# Side-chain replacements in a nanobody against a DUF4505 protein

A site built largely from loops, with nonpolar side chains lying beside charged ones, posed a chemical problem: how to cover the greasy patches without cutting polar groups off from water and leaving them unpartnered. The target was a DUF4505 domain-containing protein from Leptonema illini, and the binder was a nanobody.

Target sequence: MNPQREYFYEIDADGRLFHDGSELTDTRFLDFFFTHLKPNPGPLHPEYAFLSPCGREMNYIKSSSPIVFRALMKFETGTSLLYAGQKLQPFMPEALTLDASGQLYHPTEIGIAGRLGRHALLEISKFIYQEEGRYWIRWNSEQYCIATKST

Starting nanobody: QVQLVESGGGLVQPGGSLRLSCAASGSISDDNIRGWYRQAPGKQRELVAHIFKGGSAFYADSVKGRFTISRDNAKNTVYLQMNSLKPEDTAVYYCNELEYNSRGVLVPVGGDDGSWGQGTQVTVSS

Folding the sequences together gives this model.
Amino acid sequence: MNPQREYFYEIDADGRLFHDGSELTDTRFLDFFFTHLKPNPGPLHPEYAFLSPCGREMNYIKSSSPIVFRALMKFETGTSLLYAGQKLQPFMPEALTLDASGQLYHPTEIGIAGRLGRHALLEISKFIYQEEGRYWIRWNSEQYCIATKST
Amino acid sequence: QVQLVESGGGLVQPGGSLRLSCAASGSISDDNIRGWYRQAPGKQRELVAHIFKGGSAFYADSVKGRFTISRDNAKNTVYLQMNSLKPEDTAVYYCNELEYNSRGVLVPVGGDDGSWGQGTQVTVSS
């Protein structure tokens, strides 16, 4: 006996998780689910670009951008980006990247970069400027060149 | 091209420590993410730790709290301090430069076929 149950999920452009058209909103489940997120190596279910293995369950995930930072959270100890249920990623201005379509990305502890959602982007963009054809962020009196992904 | 040379491996008892070094030569960007992988016999190569230009570091769960990655940008060298070593840490350790691909996944520069060094063997045996 070697059963592995397969389940199929979607993550939308806002980073919300769906199963059979119903959004899952339990924060502890979301945080667990996203903690195990990794790329689908194939060849099974290639239209599902990501996996979240959970014990005997193999969860296949359809999404082009599964991690979305929906808010910038300010604390006395520093600033963090909010994603999944209640997961926080400390903000690292030196790690921002910009793709060819103008989207900003930031790493996560799970190894898949997240995209800045509208509200997080609006807050961060207050500190972004362009100089000599390159984008820069001024953060806490330091200046960082925002790396670009080549196309 | 960048050439990567790993060193510092060896045979050590469980609970021991080792410090790995990764020297890079050739054309190098300050923007590159640097990382350590390991590969045990019969297993796939796995990312163990990586570090950004500014010093922010990330770790696999299996090594978090025991391993520390650091970098010396002036020497173009990355280090992996490994403490509290366990037999399951036995592997060949490789370093590489990393980038995010179009899916937001961290991969070696040049993809899976990227340039790899000889690696350095770490053996933890009782």

All structures, and all verdicts on whether binding rose, fell or held, came from computation rather than measurement. Each mutant was made from the incumbent, the best design up to that point, and compared with it. Numbering ran sequentially along each chain rather than by an antibody scheme.

## Phe52 to Arg

Replacing binder Phe52 with Arg was predicted to diminish binding. The CDR2 ring had rested on target Met92, Ala95 and Pro107, whereas the mutant had no reliable placement. A charged group probably suited that nonpolar patch poorly, and Phe stayed.

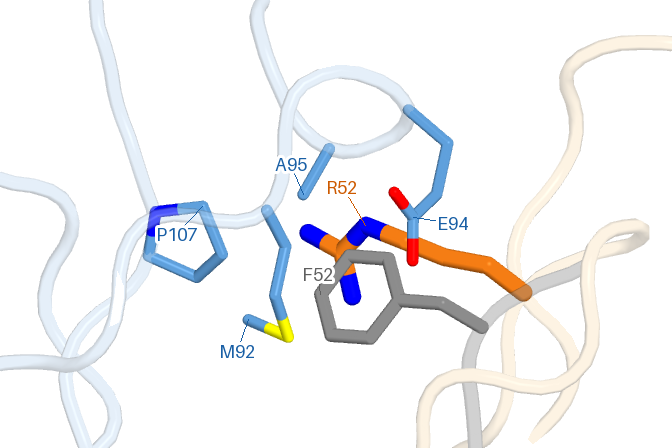
Phe52 to Arg near target Met92, Glu94, Ala95 and Pro107, with the old side chain gray, the new one orange and target residues blue. In every panel, a dashed line is a polar contact in that particular model; the discussion ignores those that don't recur across predictions.

## Arg103 to Leu

With binder Arg103 changed to Leu, computed binding went up. In CDR3, Arg had hydrogen-bonded to the backbone of target Ala49; Leu instead lay against Ala49 and Phe50, suggesting that nonpolar cover was worth more here. Binder Ser56 also gained contact with target Glu94, and binder Phe58 with target Pro107, which binder Tyr100 let go. This mutant became the incumbent.

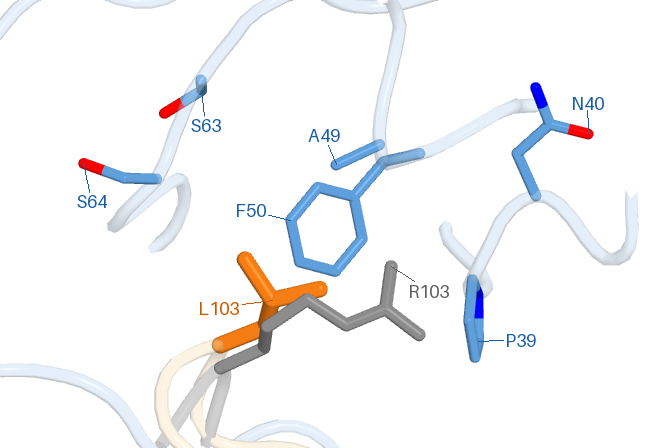
Arg103 to Leu among target Pro39, Ala49, Phe50 and Ser64.

## Leu103 to Phe

Changing binder Leu103 to Phe was expected to hurt. The ring kept target Ala49 and Phe50 and reached Ser64, but binder Ser56 stopped leaning on target Glu94. The contacts did not clearly explain the decline, though a rigid ring may have fitted less well. Leu was retained.

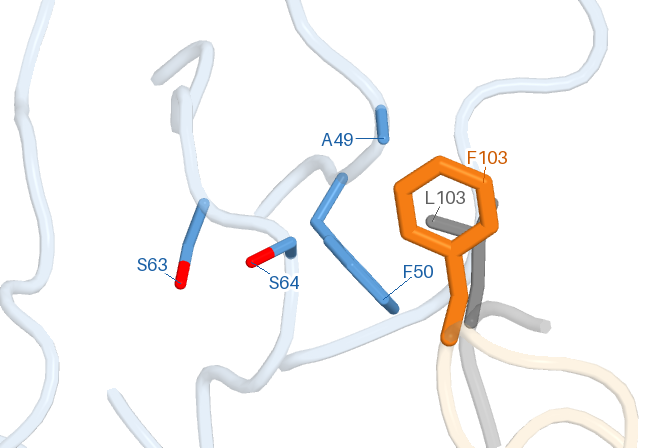
Leu103 to Phe beside target Ala49, Phe50, Ser63 and Ser64.

## Tyr100 to Leu

Computed binding went down sharply when binder Tyr100 became Leu. This CDR3 tyrosine had sat against target Ala113, and without it no dependable complex emerged. Nonpolar character alone seemed insufficient, and the mutant was dropped.

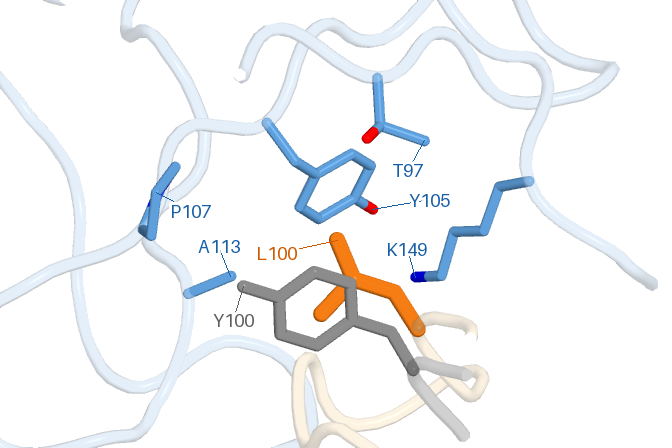
Tyr100 to Leu near target Tyr105, Pro107, Ala113 and Lys149.

## Asp30 to Tyr and Tyr100 to Ile

Binder Asp30 to Tyr, together with Tyr100 to Ile, was predicted to diminish binding greatly. Asp30 in CDR1 had formed a salt bridge with target Arg134, and Tyr100 had touched target Ala113; the mutant could not be docked with confidence. Either loss might have been responsible, although the preceding result cast suspicion on position 100. Neither replacement was kept.

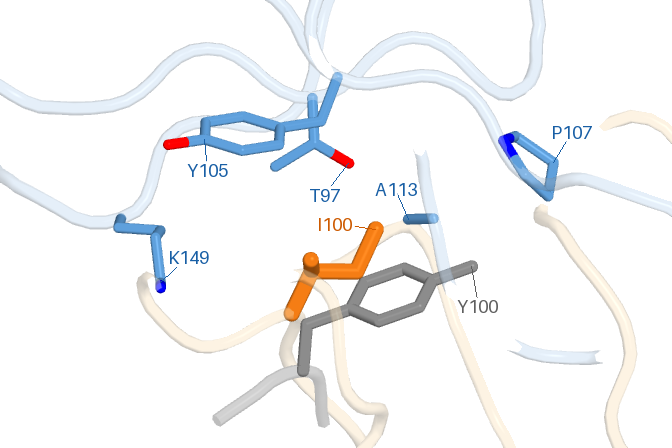
Tyr100 to Ile near target Tyr105, Pro107, Ala113 and Lys149.

## Ser56 to Arg and Asn101 to Asp

The pairing of binder Ser56 to Arg and Asn101 to Asp was expected to hurt. Arg56 preserved the CDR2 contacts with target Met92 and Glu94, exchanging a hydrogen bond to Glu94 for a salt bridge. In CDR3, Asn101 had only grazed target Lys149, while Asp101 made a backbone hydrogen bond to it. These seemingly favorable contacts left the result unexplained, though charges can cost more to strip of water than they repay. The incumbent stood.

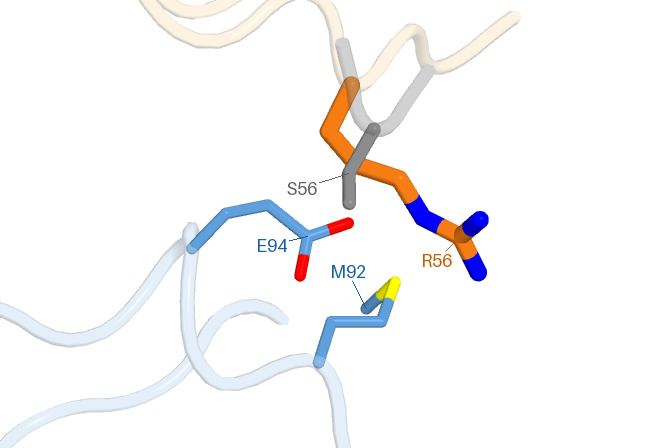
Ser56 to Arg beside target Met92 and Glu94.

## Ala57 to Tyr and Gly104 to Asn

Binder Ala57 to Tyr plus Gly104 to Asn was predicted to boost binding. Neither residue at CDR2 position 57 held a lasting target contact. In CDR3, Asn104 kept glycine's main-chain hydrogen bond with target Ala113, settled against Tyr105 and Ala113, and hydrogen-bonded to Lys149. Binder Ser56 lost its packing on target Glu94. The small amide offered the likelier explanation, but it was not tested alone, and both replacements were carried forward.

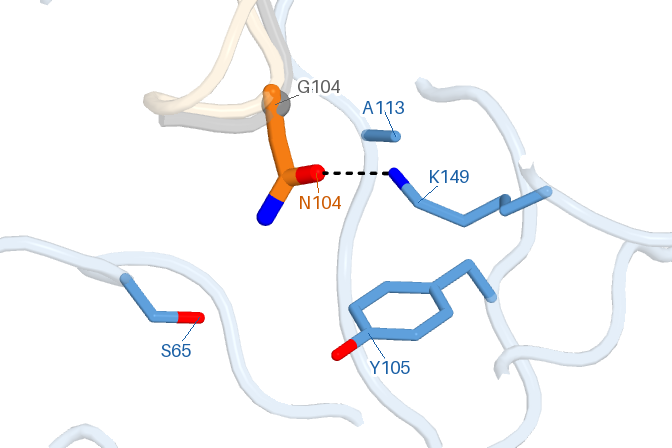
Gly104 to Asn among target Ser65, Tyr105, Ala113 and Lys149.

## Leu103 to Val

Shortening binder Leu103 to Val sent computed binding far down. Leu had spanned target Ala49, Phe50 and Ser64, but the mutant found no convincing pose. Val, shorter and branched next to the backbone, perhaps could not reach that surface, so Leu remained.

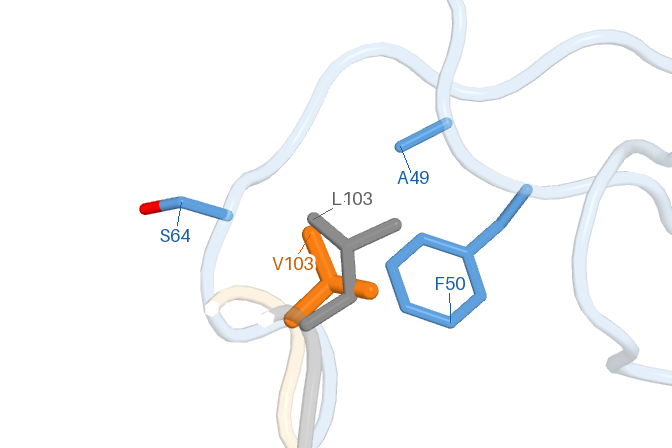
Leu103 to Val near target Ala49, Phe50 and Ser64.

## Phe52 to Tyr and Phe58 to Val

Binder Phe52 to Tyr, combined with Phe58 to Val, was expected to help. In the incumbent, Phe52 had rested only on target Pro107; Tyr covered Met92, Glu94 and Ala95 as well. Val58 kept target Met92 and Glu109 but gave up Pro107 and Thr108. Binder Gly54, Gly55 and Ser56 gained backbone hydrogen bonds to target Glu94. The pair may have let CDR2 settle around that carboxylate, and both entered the incumbent.

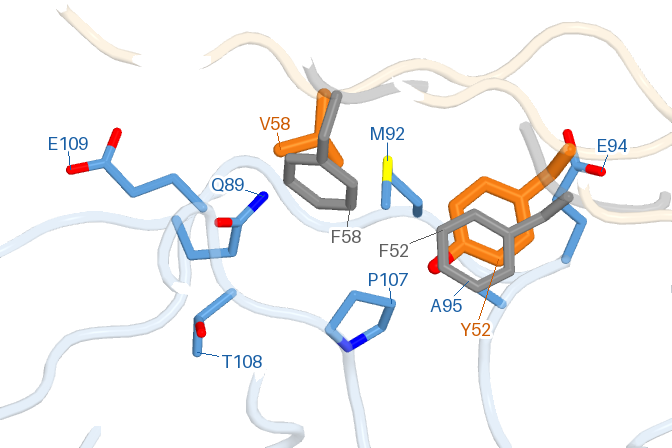
Phe58 to Val and Phe52 to Tyr against target Met92, Glu94, Ala95, Pro107 and Glu109.

## Gly54 to Tyr and Leu103 to His

Computed binding dropped steeply with binder Gly54 to Tyr and Leu103 to His. Tyr54 lay on target Glu94 and Tyr144, but the backbone hydrogen bonds from binder positions 54 to 56 to Glu94 disappeared. Where Leu103 had pressed on target Ala49 and Ser64, the more polar His merely brushed Phe50, Ser64 and Ile112. Both loops appeared compromised, so blame could not be divided, and the mutant was discarded.

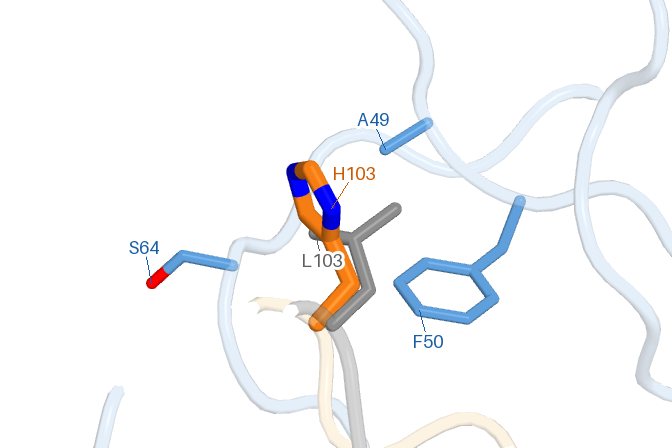
Leu103 to His near target Ala49, Phe50 and Ser64.

## Tyr100 to Ser

Binder Tyr100 to Ser was expected to hurt badly. Tyr had covered target Pro107 and Ala113, and the mutant yielded no trustworthy complex. Since neither a small alcohol nor an aliphatic chain had substituted, the broad ring probably mattered. Tyr stayed.

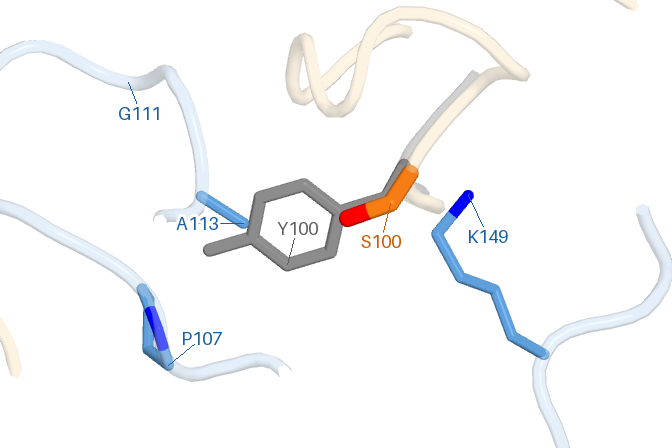
Tyr100 to Ser near target Pro107, Gly111, Ala113 and Lys149.

## Tyr52 to Phe and Gly55 to Asp

Binder Tyr52 to Phe with Gly55 to Asp was predicted to diminish binding severely. Tyr52 had lain across target Met92, Glu94, Ala95 and Pro107, and the Gly55 backbone had bonded to Glu94; the mutant's placement was uncertain. Earlier incumbents had tolerated Phe52, albeit alongside Phe58, so repulsion between Asp55 and target Glu94 was a plausible but unproven cause. The pair was rejected.

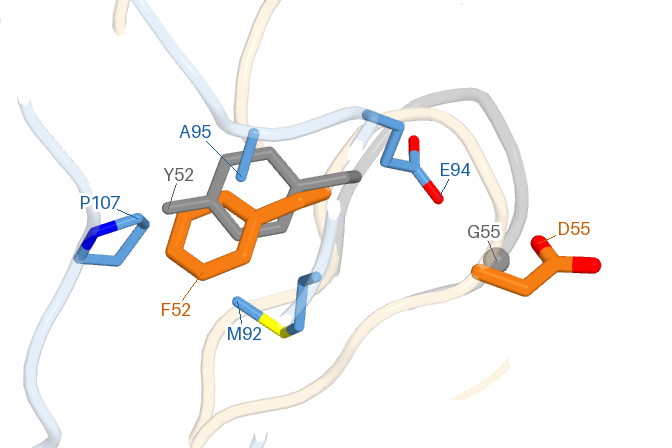
Tyr52 to Phe and Gly55 to Asp, laid onto the incumbent's pose beside target Met92, Glu94, Ala95 and Pro107.

## Val105 to Gly

When binder Val105 became Gly, computed binding went down by a wide margin. Val had nestled against target Pro39 and Phe50, and no credible pose survived its removal. Gly presumably both uncovered that patch and loosened CDR3. Val was kept.

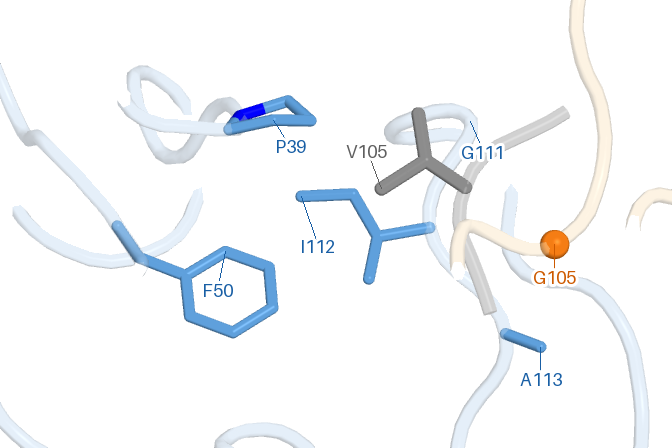
Val105 to Gly among target Pro39, Phe50, Gly111, Ile112 and Ala113.

## Tyr52 to Phe and Gly54 to Asp

A large fall in computed binding followed binder Tyr52 to Phe and Gly54 to Asp. The nanobody adopted a different pose. Position 52 left the target's Met92 patch for Arg118 and Leu122, and position 54 traded its backbone bond to target Glu94 for a salt bridge with Arg118. An acid beside Glu94 may again have disfavored the original site, but both such mutants also lacked Tyr52. The incumbent was unchanged.

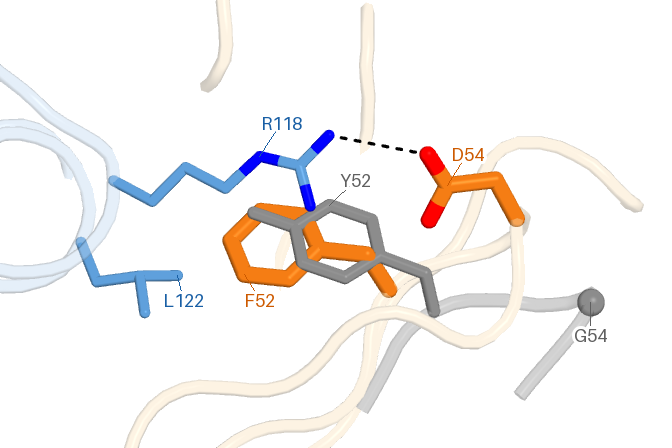
Tyr52 to Phe and Gly54 to Asp near target Arg118 and Leu122, with the old binder laid onto the new pose.

## Tyr59 to Arg

Replacing binder Tyr59 with Arg was predicted to boost binding. Both CDR2 side chains only skimmed target Glu109, so direct contacts did not account for the gain. Longer-range attraction to that acid was one possibility. The replacement was adopted.

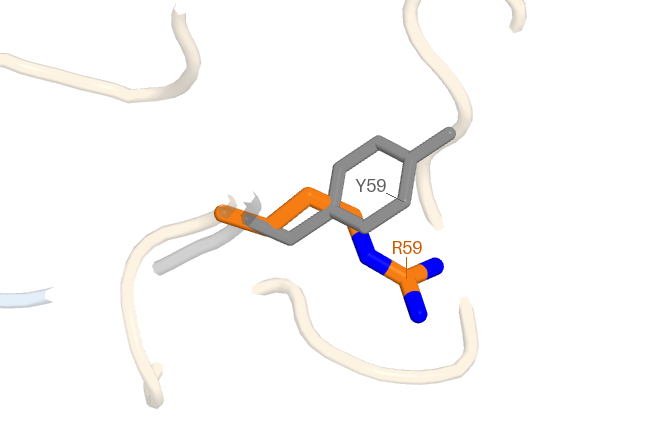
Tyr59 to Arg, with no target residue close enough to be drawn.

## The resulting design and what the target favored

The best design carried Tyr52, Tyr57, Val58, Arg59, Leu103 and Asn104. Its interface was confidently modelled, and its computed binding was far above that of the start.

Final nanobody: QVQLVESGGGLVQPGGSLRLSCAASGSISDDNIRGWYRQAPGKQRELVAHIYKGGSYVRADSVKGRFTISRDNAKNTVYLQMNSLKPEDTAVYYCNELEYNSLNVLVPVGGDDGSWGQGTQVTVSS

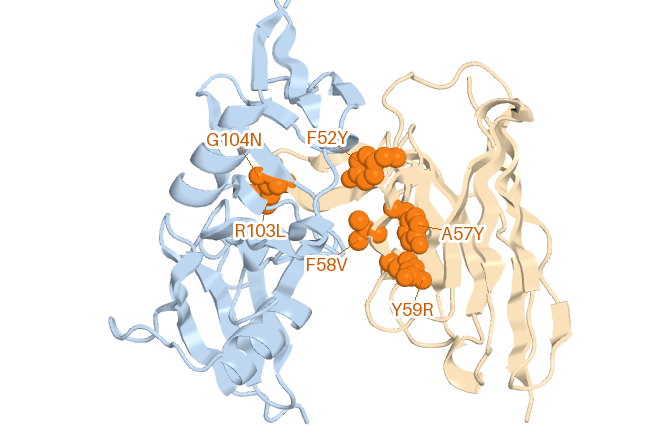
The whole complex, with the target pale blue, the binder pale orange and side chains that differ from the start as orange spheres.

In CDR2, the predictions favored an aromatic ring at binder position 52 over target Met92, Ala95 and Pro107, best as Tyr paired with Val58. Small, neutral residues at 54 to 56 went with backbone hydrogen bonding to target Glu94, supplied in the final model by binder Lys53, Gly54 and Ser56. Arg was preferred to Tyr at 59. Binder Asp61 remained near target Glu109, a like-charge pairing that went untested.

In CDR3, they favored Tyr100 against target Ala113, mid-sized Leu103 on Ala49 and Phe50, and nonpolar Val105 on Pro39 and Phe50. Asn104, introduced with Tyr57, supplied a compact polar link to target Lys149, while the main chains of binder Asn104 and Leu106 bonded to those of target Ala113 and Gly111.

The predictions argued against Arg at binder position 52, removing the ring at 100, Arg, Phe or Val at 103, and Gly at 105. On evidence from double mutants only, they also discouraged acids or bulky side chains at 54 to 56 and His at 103. A new salt bridge did not guarantee better computed binding.